The target is a phosphoadenosine phosphosulfate reductase family protein from Gammaproteobacteria.

Target sequence: NQFVLSSSLGIQAAVCLPLLTRQYPDIPVILTETGYLFPETYQFIDELTSSLQLNLIVYRAEISSSWQEARSGKLWLQGIEGIERYNQINKDAPMERALKELQAKTWFAGLRLQQ

Starting binder: MRFLFRLRSPKGRDFYLRINIYREEGPSAVYPYFAPSGRVLTVDVRFFGPPSLDEIFDIGRRIAESFIREFD

In silico complex, binder last:
């Protein structure tokens, strides 16, 4: 229906995502892309998207990381308040925008496998 | 609020599917500590309106099928 899934698309995602995407093959998979991922992480995301045929939908902050740094400096180096502001701009606000634009009713916010 | 589905696979193995349901303001329930003797998949779900039990059980049934299929 109006289901969405968010994932950090780390190594655990290769194991856990198929558990949902087999049942909901068109589920939007939301990545909040901060601009600060390693190049290898972007390559892994592309490979995972292709191998699992993910409906990947990328959301970003409304202003670029370079513009953010010009305005406010490197927020993640500015204590707890800086980290909270970094997360609000780069993760929480883009996710909130995604949920609204996709009209989400059910959000799978995490999958964890314990062996 | 938390749902725990105890599942028995065709090979007789125990699987546990835990569905944690968060309210719009975040999680409101503390679940008991539990150390099962099998594989556990925990799924964190947020509903942006009241879910019916049928919706929760349908989600649980579908995920359980994939979980057992992949790891049994």
């Amino acid at each position: 229906n109006q289901f969405v899934l968010s994932s950090s698309l780390g190594i655990q995602a290769a194991v856990c995502l198929p558990l949902l995407t087999r049942q909901y093959p068109d589920i939007p998979v939301i990545l909040t892309e901060t601009g600060y991922l390693f190049p290898e992480t972007y390559q892994f995301i592309d490979e995972l998207t292709s191998s699992l045929q993910l409906n990947l939908i990328v959301y970003r902050a409304e202003i670029s990381s370079s513009w953010q740094e010009a305005r406010s400096g490197k927020l993640w180096l500015q204590g707890i308040e800086g980290i909270e502001r970094y997360n609000q701009i780069n993760k929480d606000a883009p996710m909130e925008r995604a949920l609204k634009e996709l009209q989400a009713k059910t959000w799978f916010a995490g999958l964890r496998l314990q062996q | 609020m938390r749902f725990l589905f105890r599942l028995r696979s065709p090979k007789g193995r125990d699987f546990y599917l835990r569905i944690n349901i968060y309210r719009e303001e975040g999680p409101s329930a503390v679940y008991p500590y539990f150390a099962p003797s099998g594989r556990v998949l925990t799924v964190d779900v947020r509903f942006f309106g009241p879910p019916s039990l049928d919706e929760i059980f349908d989600i649980g049934r579908r995920i359980a099928e994939s979980f057992i299929r992949e790891f049994d």

Every structure and outcome here is a computed view of the interface, and none comes from a laboratory measurement.

What does Leu41Ile+Arg62Ser do to the binder? Its strand residue Leu41 rests on target Leu19, while its helix residue Arg62 hydrogen-bonds to target Gln23 and lies against Tyr24.

Prediction: The candidate underperforms badly in silico, with no reliable binding arrangement. Serine is probably too short to stand in for arginine, though the branched isoleucine may also fit poorly.

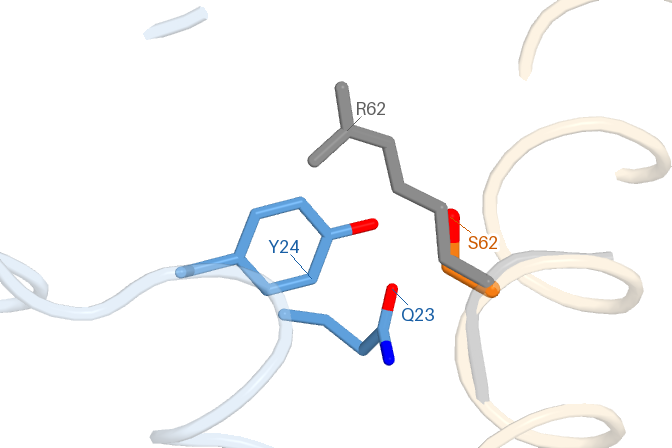
Arg62Ser beside target Gln23 and Tyr24, with the old side chain gray, the new one orange and target residues blue. The close-ups each come from a single predicted structure, whose polar contacts are dashed; only those that persist from model to model count as bonds in the text.

How does Ile63Val+Glu65Gln fare? On the binder's helix, Ile63 leans on target Leu20 and Glu65 only grazes target Gln23.

Prediction: The pair is computed to be unfavorable. Val63 hardly reaches Leu20, and Gln65 remains peripheral, so looser hydrophobic packing is the likelier cause.

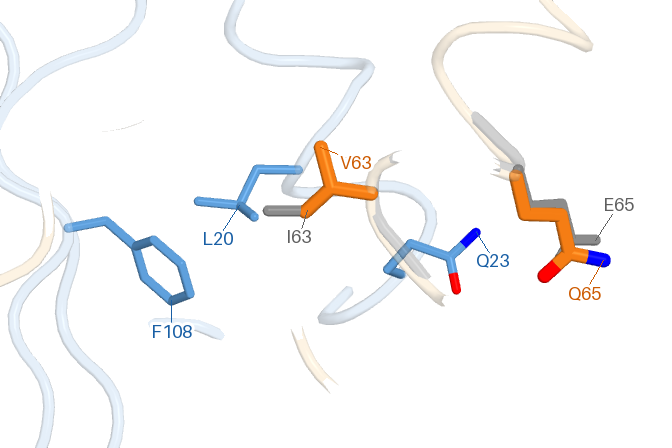
Ile63Val+Glu65Gln with target Leu20, Gln23 and Phe108.

What about Leu41Tyr+Glu70Met? Both original residues touch target Leu19, and the binder's Glu70 also forms a salt bridge with target Arg22.

Prediction: This candidate underperforms by a wide margin. Tyr41 spreads across target Val15, Cys16, Leu19 and Leu113, but binder Phe67 and Phe71 lose contacts in that patch, suggesting crowding. Met70 keeps Leu19 but has no charge to offer Arg22.

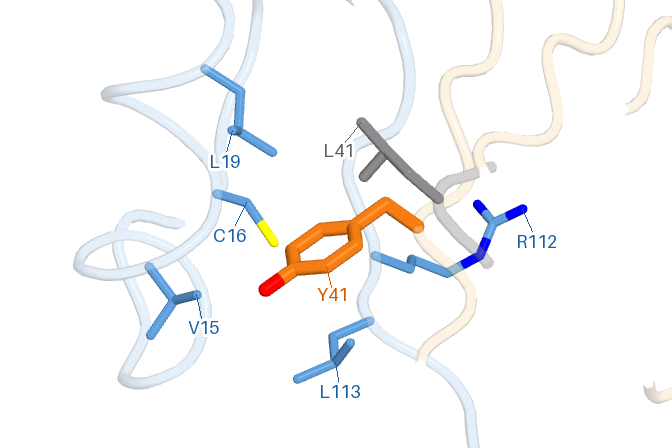
Leu41Tyr among target Val15, Cys16, Leu19 and Leu113.

Where does Thr42His+Glu70Ser lead? The binder's Thr42 meets target Arg112 through both backbone hydrogen bonding and packing, and Glu70 contacts target Leu19 and Arg22.

Prediction: The result is strongly unfavorable in silico. His42 keeps the backbone bond and hydrogen-bonds to target Gln114, but Ser70 scarcely reaches its neighbors. The salt bridge from binder Asp44 to Arg112 also disappears, so weaker charge pairing may be responsible.

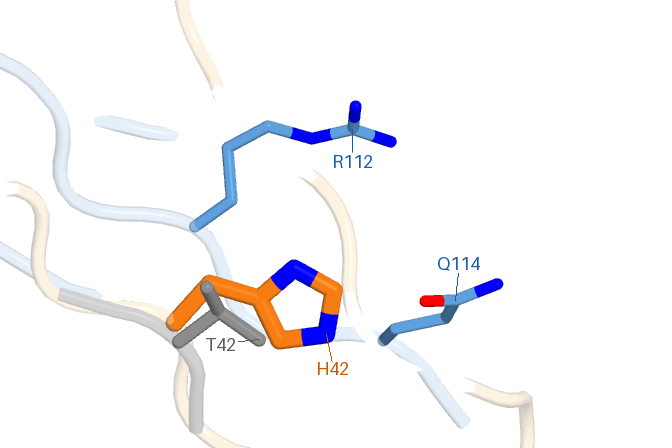
Thr42His beside target Arg112 and Gln114.

What follows from Phe47Leu+Arg69Glu? The binder's Phe47 sits against target Thr106, and its Arg69 lies near the like-charged target Arg22.

Prediction: The computed outcome is essentially unchanged. Leu47 still touches Thr106, and Glu69 forms a salt bridge with Arg22. The new charge pair may be worth little because water competes for such groups.

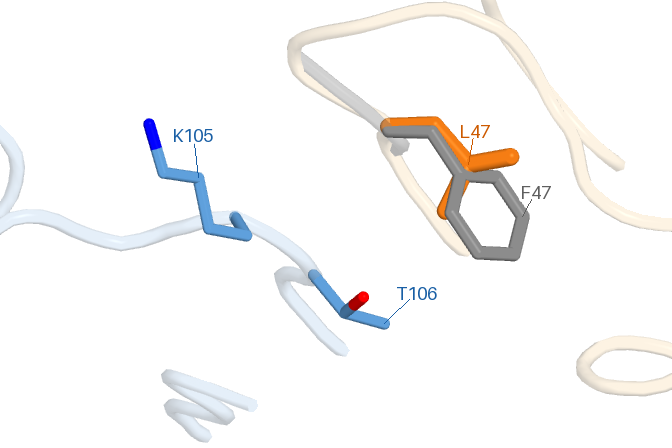
Phe47Leu near target Lys105 and Thr106.

How does the binder respond to Thr42Glu+Ile59Tyr? Thr42 lies along target Arg112, and the helix residue Ile59 nestles against target Phe3 and Phe108.

Prediction: It underperforms in silico. Glu42 adds a salt bridge to Arg112 and a hydrogen bond to target Gln114. Tyr59, however, trades Phe3 for target Tyr24, and binder Val43 loses Phe108. The bulky ring may disturb more than the polar bonds repay.

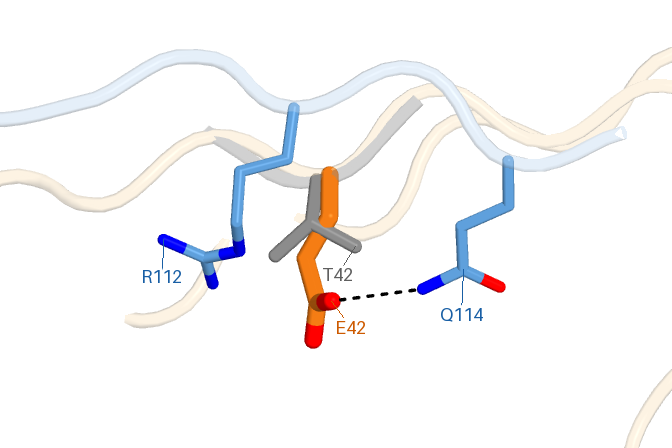
Thr42Glu with target Arg112 and Gln114.

What comes of Tyr33Ala+Phe47Met? The binder's Tyr33, on another strand, makes no lasting target contact, while Phe47 touches target Thr106.

Prediction: The candidate outperforms the start in silico and becomes the best design so far. Ala33 stays off the interface and Met47 keeps Thr106. Binder Leu41 and Val43 gain contacts with target Leu113 and Leu111, respectively. The strand may settle more snugly, but neither replacement can be credited alone.

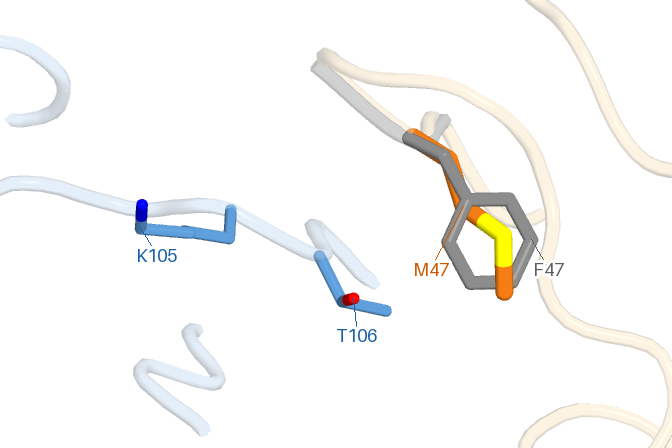
Phe47Met near target Lys105 and Thr106.

With those replacements carried forward, what does Arg46Leu+Glu70Gln do? The binder's Arg46 lies on target Trp107 and bonds to its backbone, while Glu70 touches target Leu19 and pairs with Arg22.

Prediction: The change is computed to be highly unfavorable. Leu46 preserves the Trp107 contacts, but neutral Gln70 loses the salt bridge and only brushes Leu19. Binder Leu41 slips off Leu19 too, so disruption around that target residue is a plausible cause.

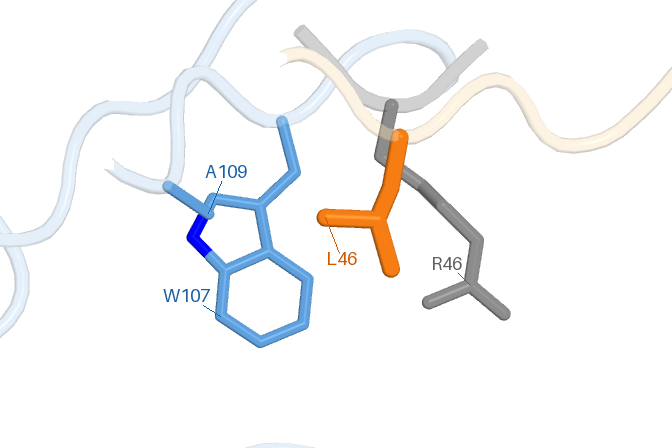
Arg46Leu beside target Trp107 and Ala109.

And Arg39Gly+Glu55Asn? The binder's Arg39 touches and hydrogen-bonds to target Gln115. Its helix residue Glu55 hydrogen-bonds to target Asn1 and Thr106 and rests on Phe3.

Prediction: The candidate falls far short of the best design so far, and the model cannot place it with confidence. Glycine may loosen the strand, or the shorter asparagine may miss glutamate's partners.

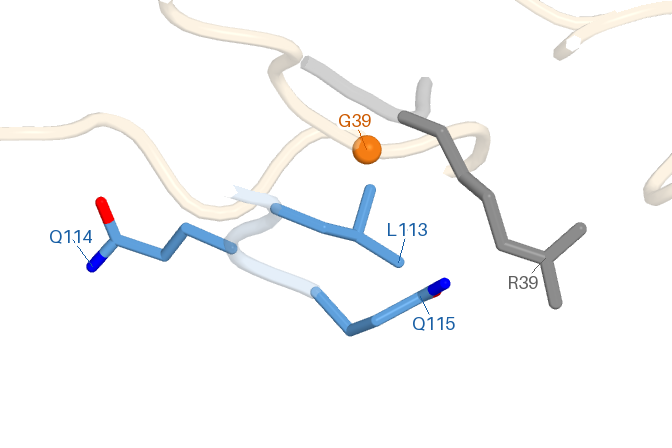
Arg39Gly near target Leu113, Gln114 and Gln115.

What happens with Ile59Val+Arg62Lys? On the binder's helix, Ile59 contacts target Phe3 and Phe108, while Arg62 touches target Gln23 and Tyr24 and hydrogen-bonds to the former.

Prediction: The pair underperforms severely in silico. Val59 keeps its aromatic partners and adds Tyr24. Lys62 retains the packing without the hydrogen bonds, and binder Ser66 loses its bond to target Leu19. Arginine's broad guanidinium group may supply something that positive charge alone cannot.

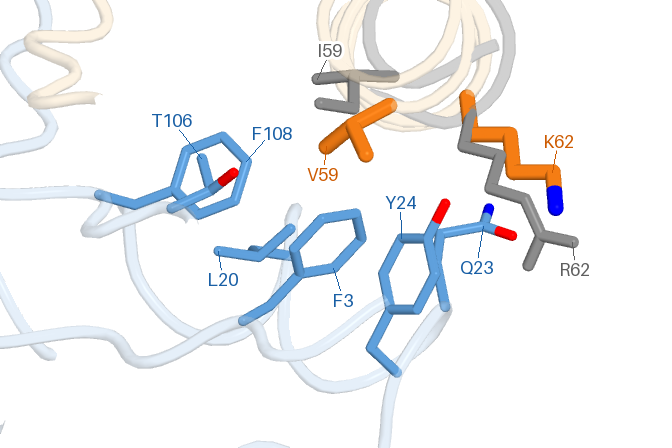
Ile59Val+Arg62Lys among target Phe3, Gln23, Tyr24 and Phe108.

How does Asp44Thr+Met47His compare? The binder's Asp44 makes backbone bonds to target Ala109 and Gly110 and a salt bridge to Arg112, and Met47 touches target Thr106.

Prediction: It is much less favorable in silico. Thr44 keeps the backbone bonds but gives up the salt bridge. His47 hydrogen-bonds to Thr106, yet binder Thr42, Val43 and Phe48 all lose packing contacts, which suggests a less well seated strand.

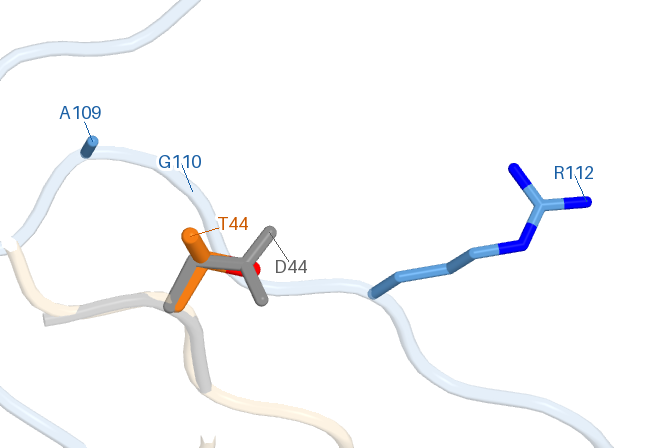
Asp44Thr beside target Ala109, Gly110 and Arg112.

What is the effect of Pro32Glu+Arg39Asn? The binder's strand residue Pro32 has no consistent target contact, and Arg39 hydrogen-bonds to target Gln115.

Prediction: This candidate outperforms the best design so far by a large computed margin and takes its place. Glu32 remains off the interface, and Asn39 only skims target Leu113, Gln114 and Gln115. Binder Phe48 gains target Ala104, but other packing is lost, so contacts do not explain the gain. Removing proline, which cannot donate a backbone hydrogen bond, might steady the binder's own sheet.

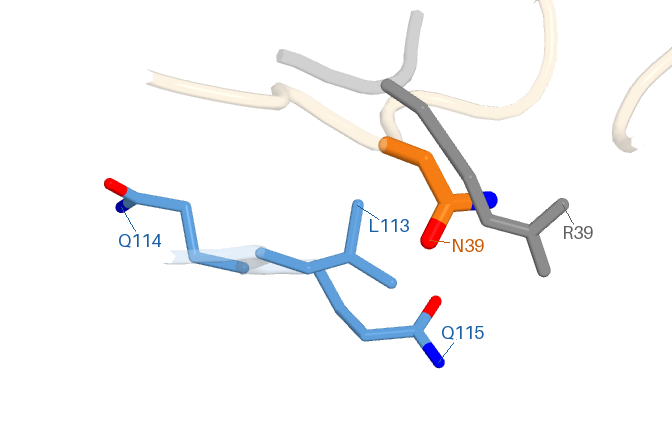
Arg39Asn near target Leu113, Gln114 and Gln115.

Building on that design, what does Met47Trp+Glu55His bring? The binder's Met47 now only brushes target Lys105 and Thr106, and Glu55 hydrogen-bonds to Thr106.

Prediction: There is no appreciable difference in silico, and neither replacement is kept. Both new residues hydrogen-bond to Thr106, and His55 also touches target Phe3. This region seems to accept larger rings without rewarding them.

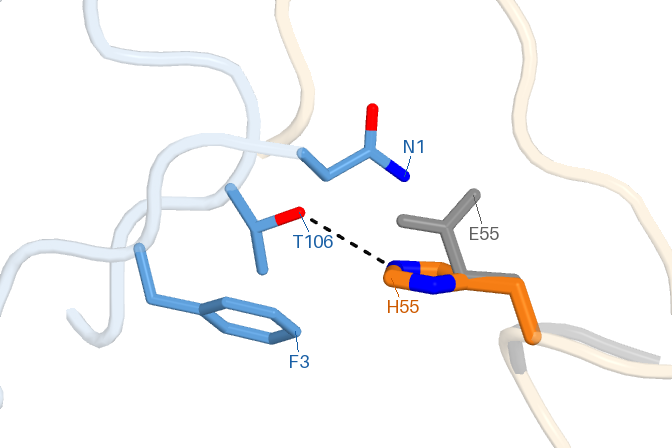
Glu55His with target Asn1, Phe3 and Thr106.

What does Arg46Glu+Phe48Trp change? The binder's Arg46 lies on target Trp107, and its loop residue Phe48 fits against target Leu99, Ala104, Lys105 and Trp107.

Prediction: The candidate comes out about level. Glu46 keeps the Trp107 contacts despite the reversed charge, and Trp48 keeps all but Leu99. Preserved backbone bonds and aromatic packing may suffice here. Binder Glu70 loses its salt bridge, so that bond is apparently not indispensable.

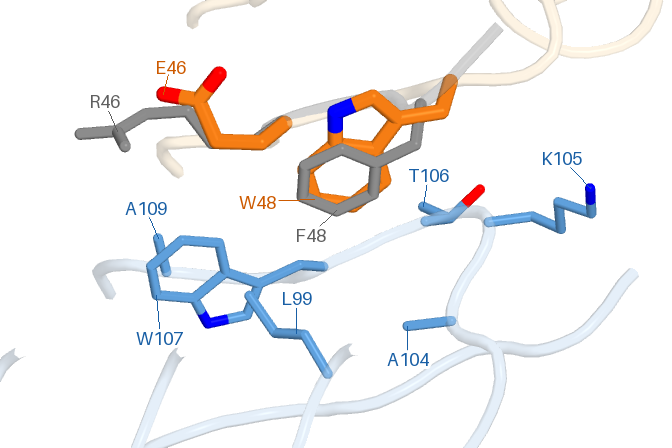
Arg46Glu+Phe48Trp with target Leu99, Ala104, Lys105 and Trp107.

Does Val45Thr+Arg69Leu matter? The binder's Val45 rests on target Phe108, while Arg69 has no persistent target contact in this design.

Prediction: The pair is computed to be roughly neutral. Thr45, shaped much like valine, still touches Phe108, and Leu69 leans on target Arg22. As with glutamate earlier, a new contact from position 69 brings no evident benefit.

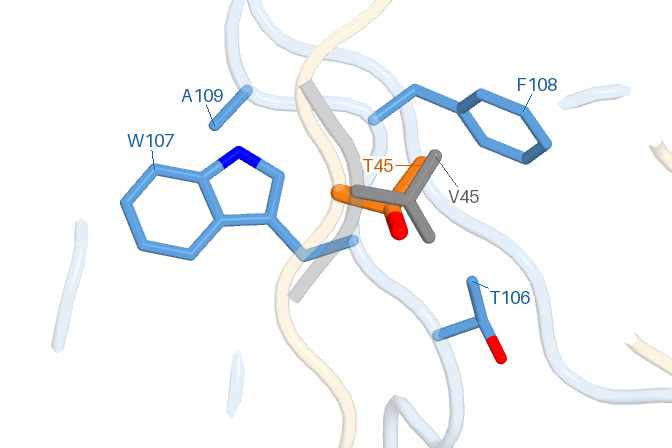
Val45Thr beside target Trp107 and Phe108.

How does Asn39Leu+Glu70Gln turn out? The binder's Asn39 lightly touches target Leu113, Gln114 and Gln115, and Glu70 contacts target Leu19 and Arg22.

Prediction: It underperforms in silico. Leu39 settles against Leu113 and Gln115. Gln70 keeps Leu19 and bonds to the backbone of target Val15, but forfeits the salt bridge. Every candidate replacing Glu70 has lost ground, which suggests glutamate suits this site, although another replacement always came with it.

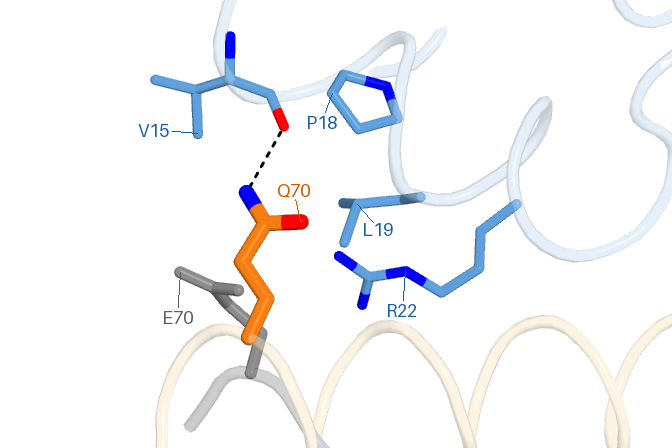
Glu70Gln among target Val15, Leu19 and Arg22.

What should we expect from Arg46Ser+Phe67Tyr? The binder's Arg46 lies along target Trp107, and its helix residue Phe67 now only grazes target Leu19 and Leu113.

Prediction: The outcome is computed to be very unfavorable. Ser46 keeps the Trp107 contacts and Tyr67 presses closer to both leucines, but binder Arg62 loses target Tyr24 and its bond to the Gln23 backbone. A polar hydroxyl in a hydrophobic patch may unsettle the helix, though serine could also weaken the strand.

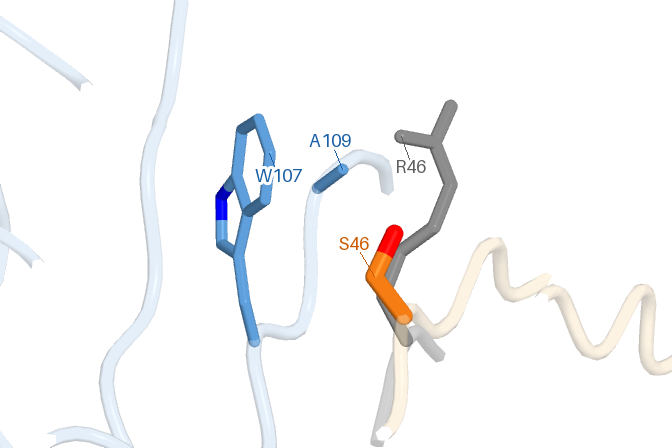
Arg46Ser beside target Trp107 and Ala109.

The best design overall carries Pro32Glu+Tyr33Ala+Arg39Asn+Phe47Met. It far outperforms the start in silico, and its interface is predicted with confidence.

Final binder: MRFLFRLRSPKGRDFYLRINIYREEGPSAVYEAFAPSGNVLTVDVRMFGPPSLDEIFDIGRRIAESFIREFD

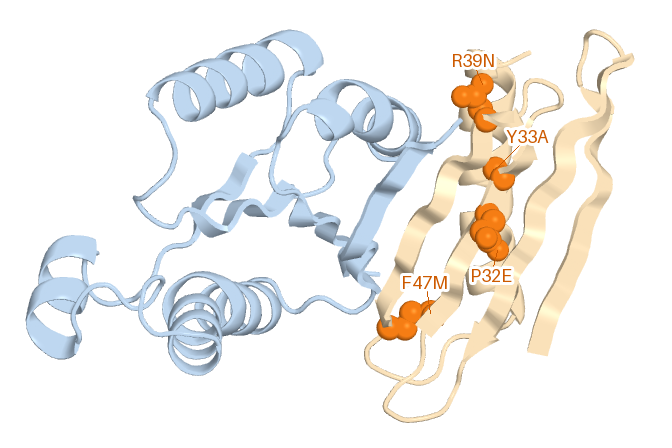
The final complex, with the target pale blue, the binder pale orange and side chains that differ from the start as orange spheres.

What, then, does this target want from a binder? The predictions favor an edge strand in which binder residues 40, 42, 44 and 46 pair through their backbones with the target strand from Gln114 to Trp107. Compact side chains fill the gaps, with binder Leu41 on target Leu19 and Val43 and Val45 on target Phe108. An aromatic residue at binder position 48 covers the patch around target Trp107.

On the binder's helix, the predictions favor Ile59 against target Phe3 and Phe108, Arg62 at target Gln23 and Tyr24, and Ser66 bonded to the backbone of target Leu19. They also favor Glu70 between target Leu19 and Arg22, and Phe71 on target Leu113. Binder positions 47 and 69 accept varied side chains.

Because replacements came in pairs, the cautions are tentative. The predictions argue against bulky rings at binder positions 41 and 59, against shrinking Ile63, and against giving up Asp44, Arg62 or Glu70. Extra contacts alone are a poor guide: both computed gains came from pairing a replacement away from the interface with one at its fringe, while the central residues stayed unchanged.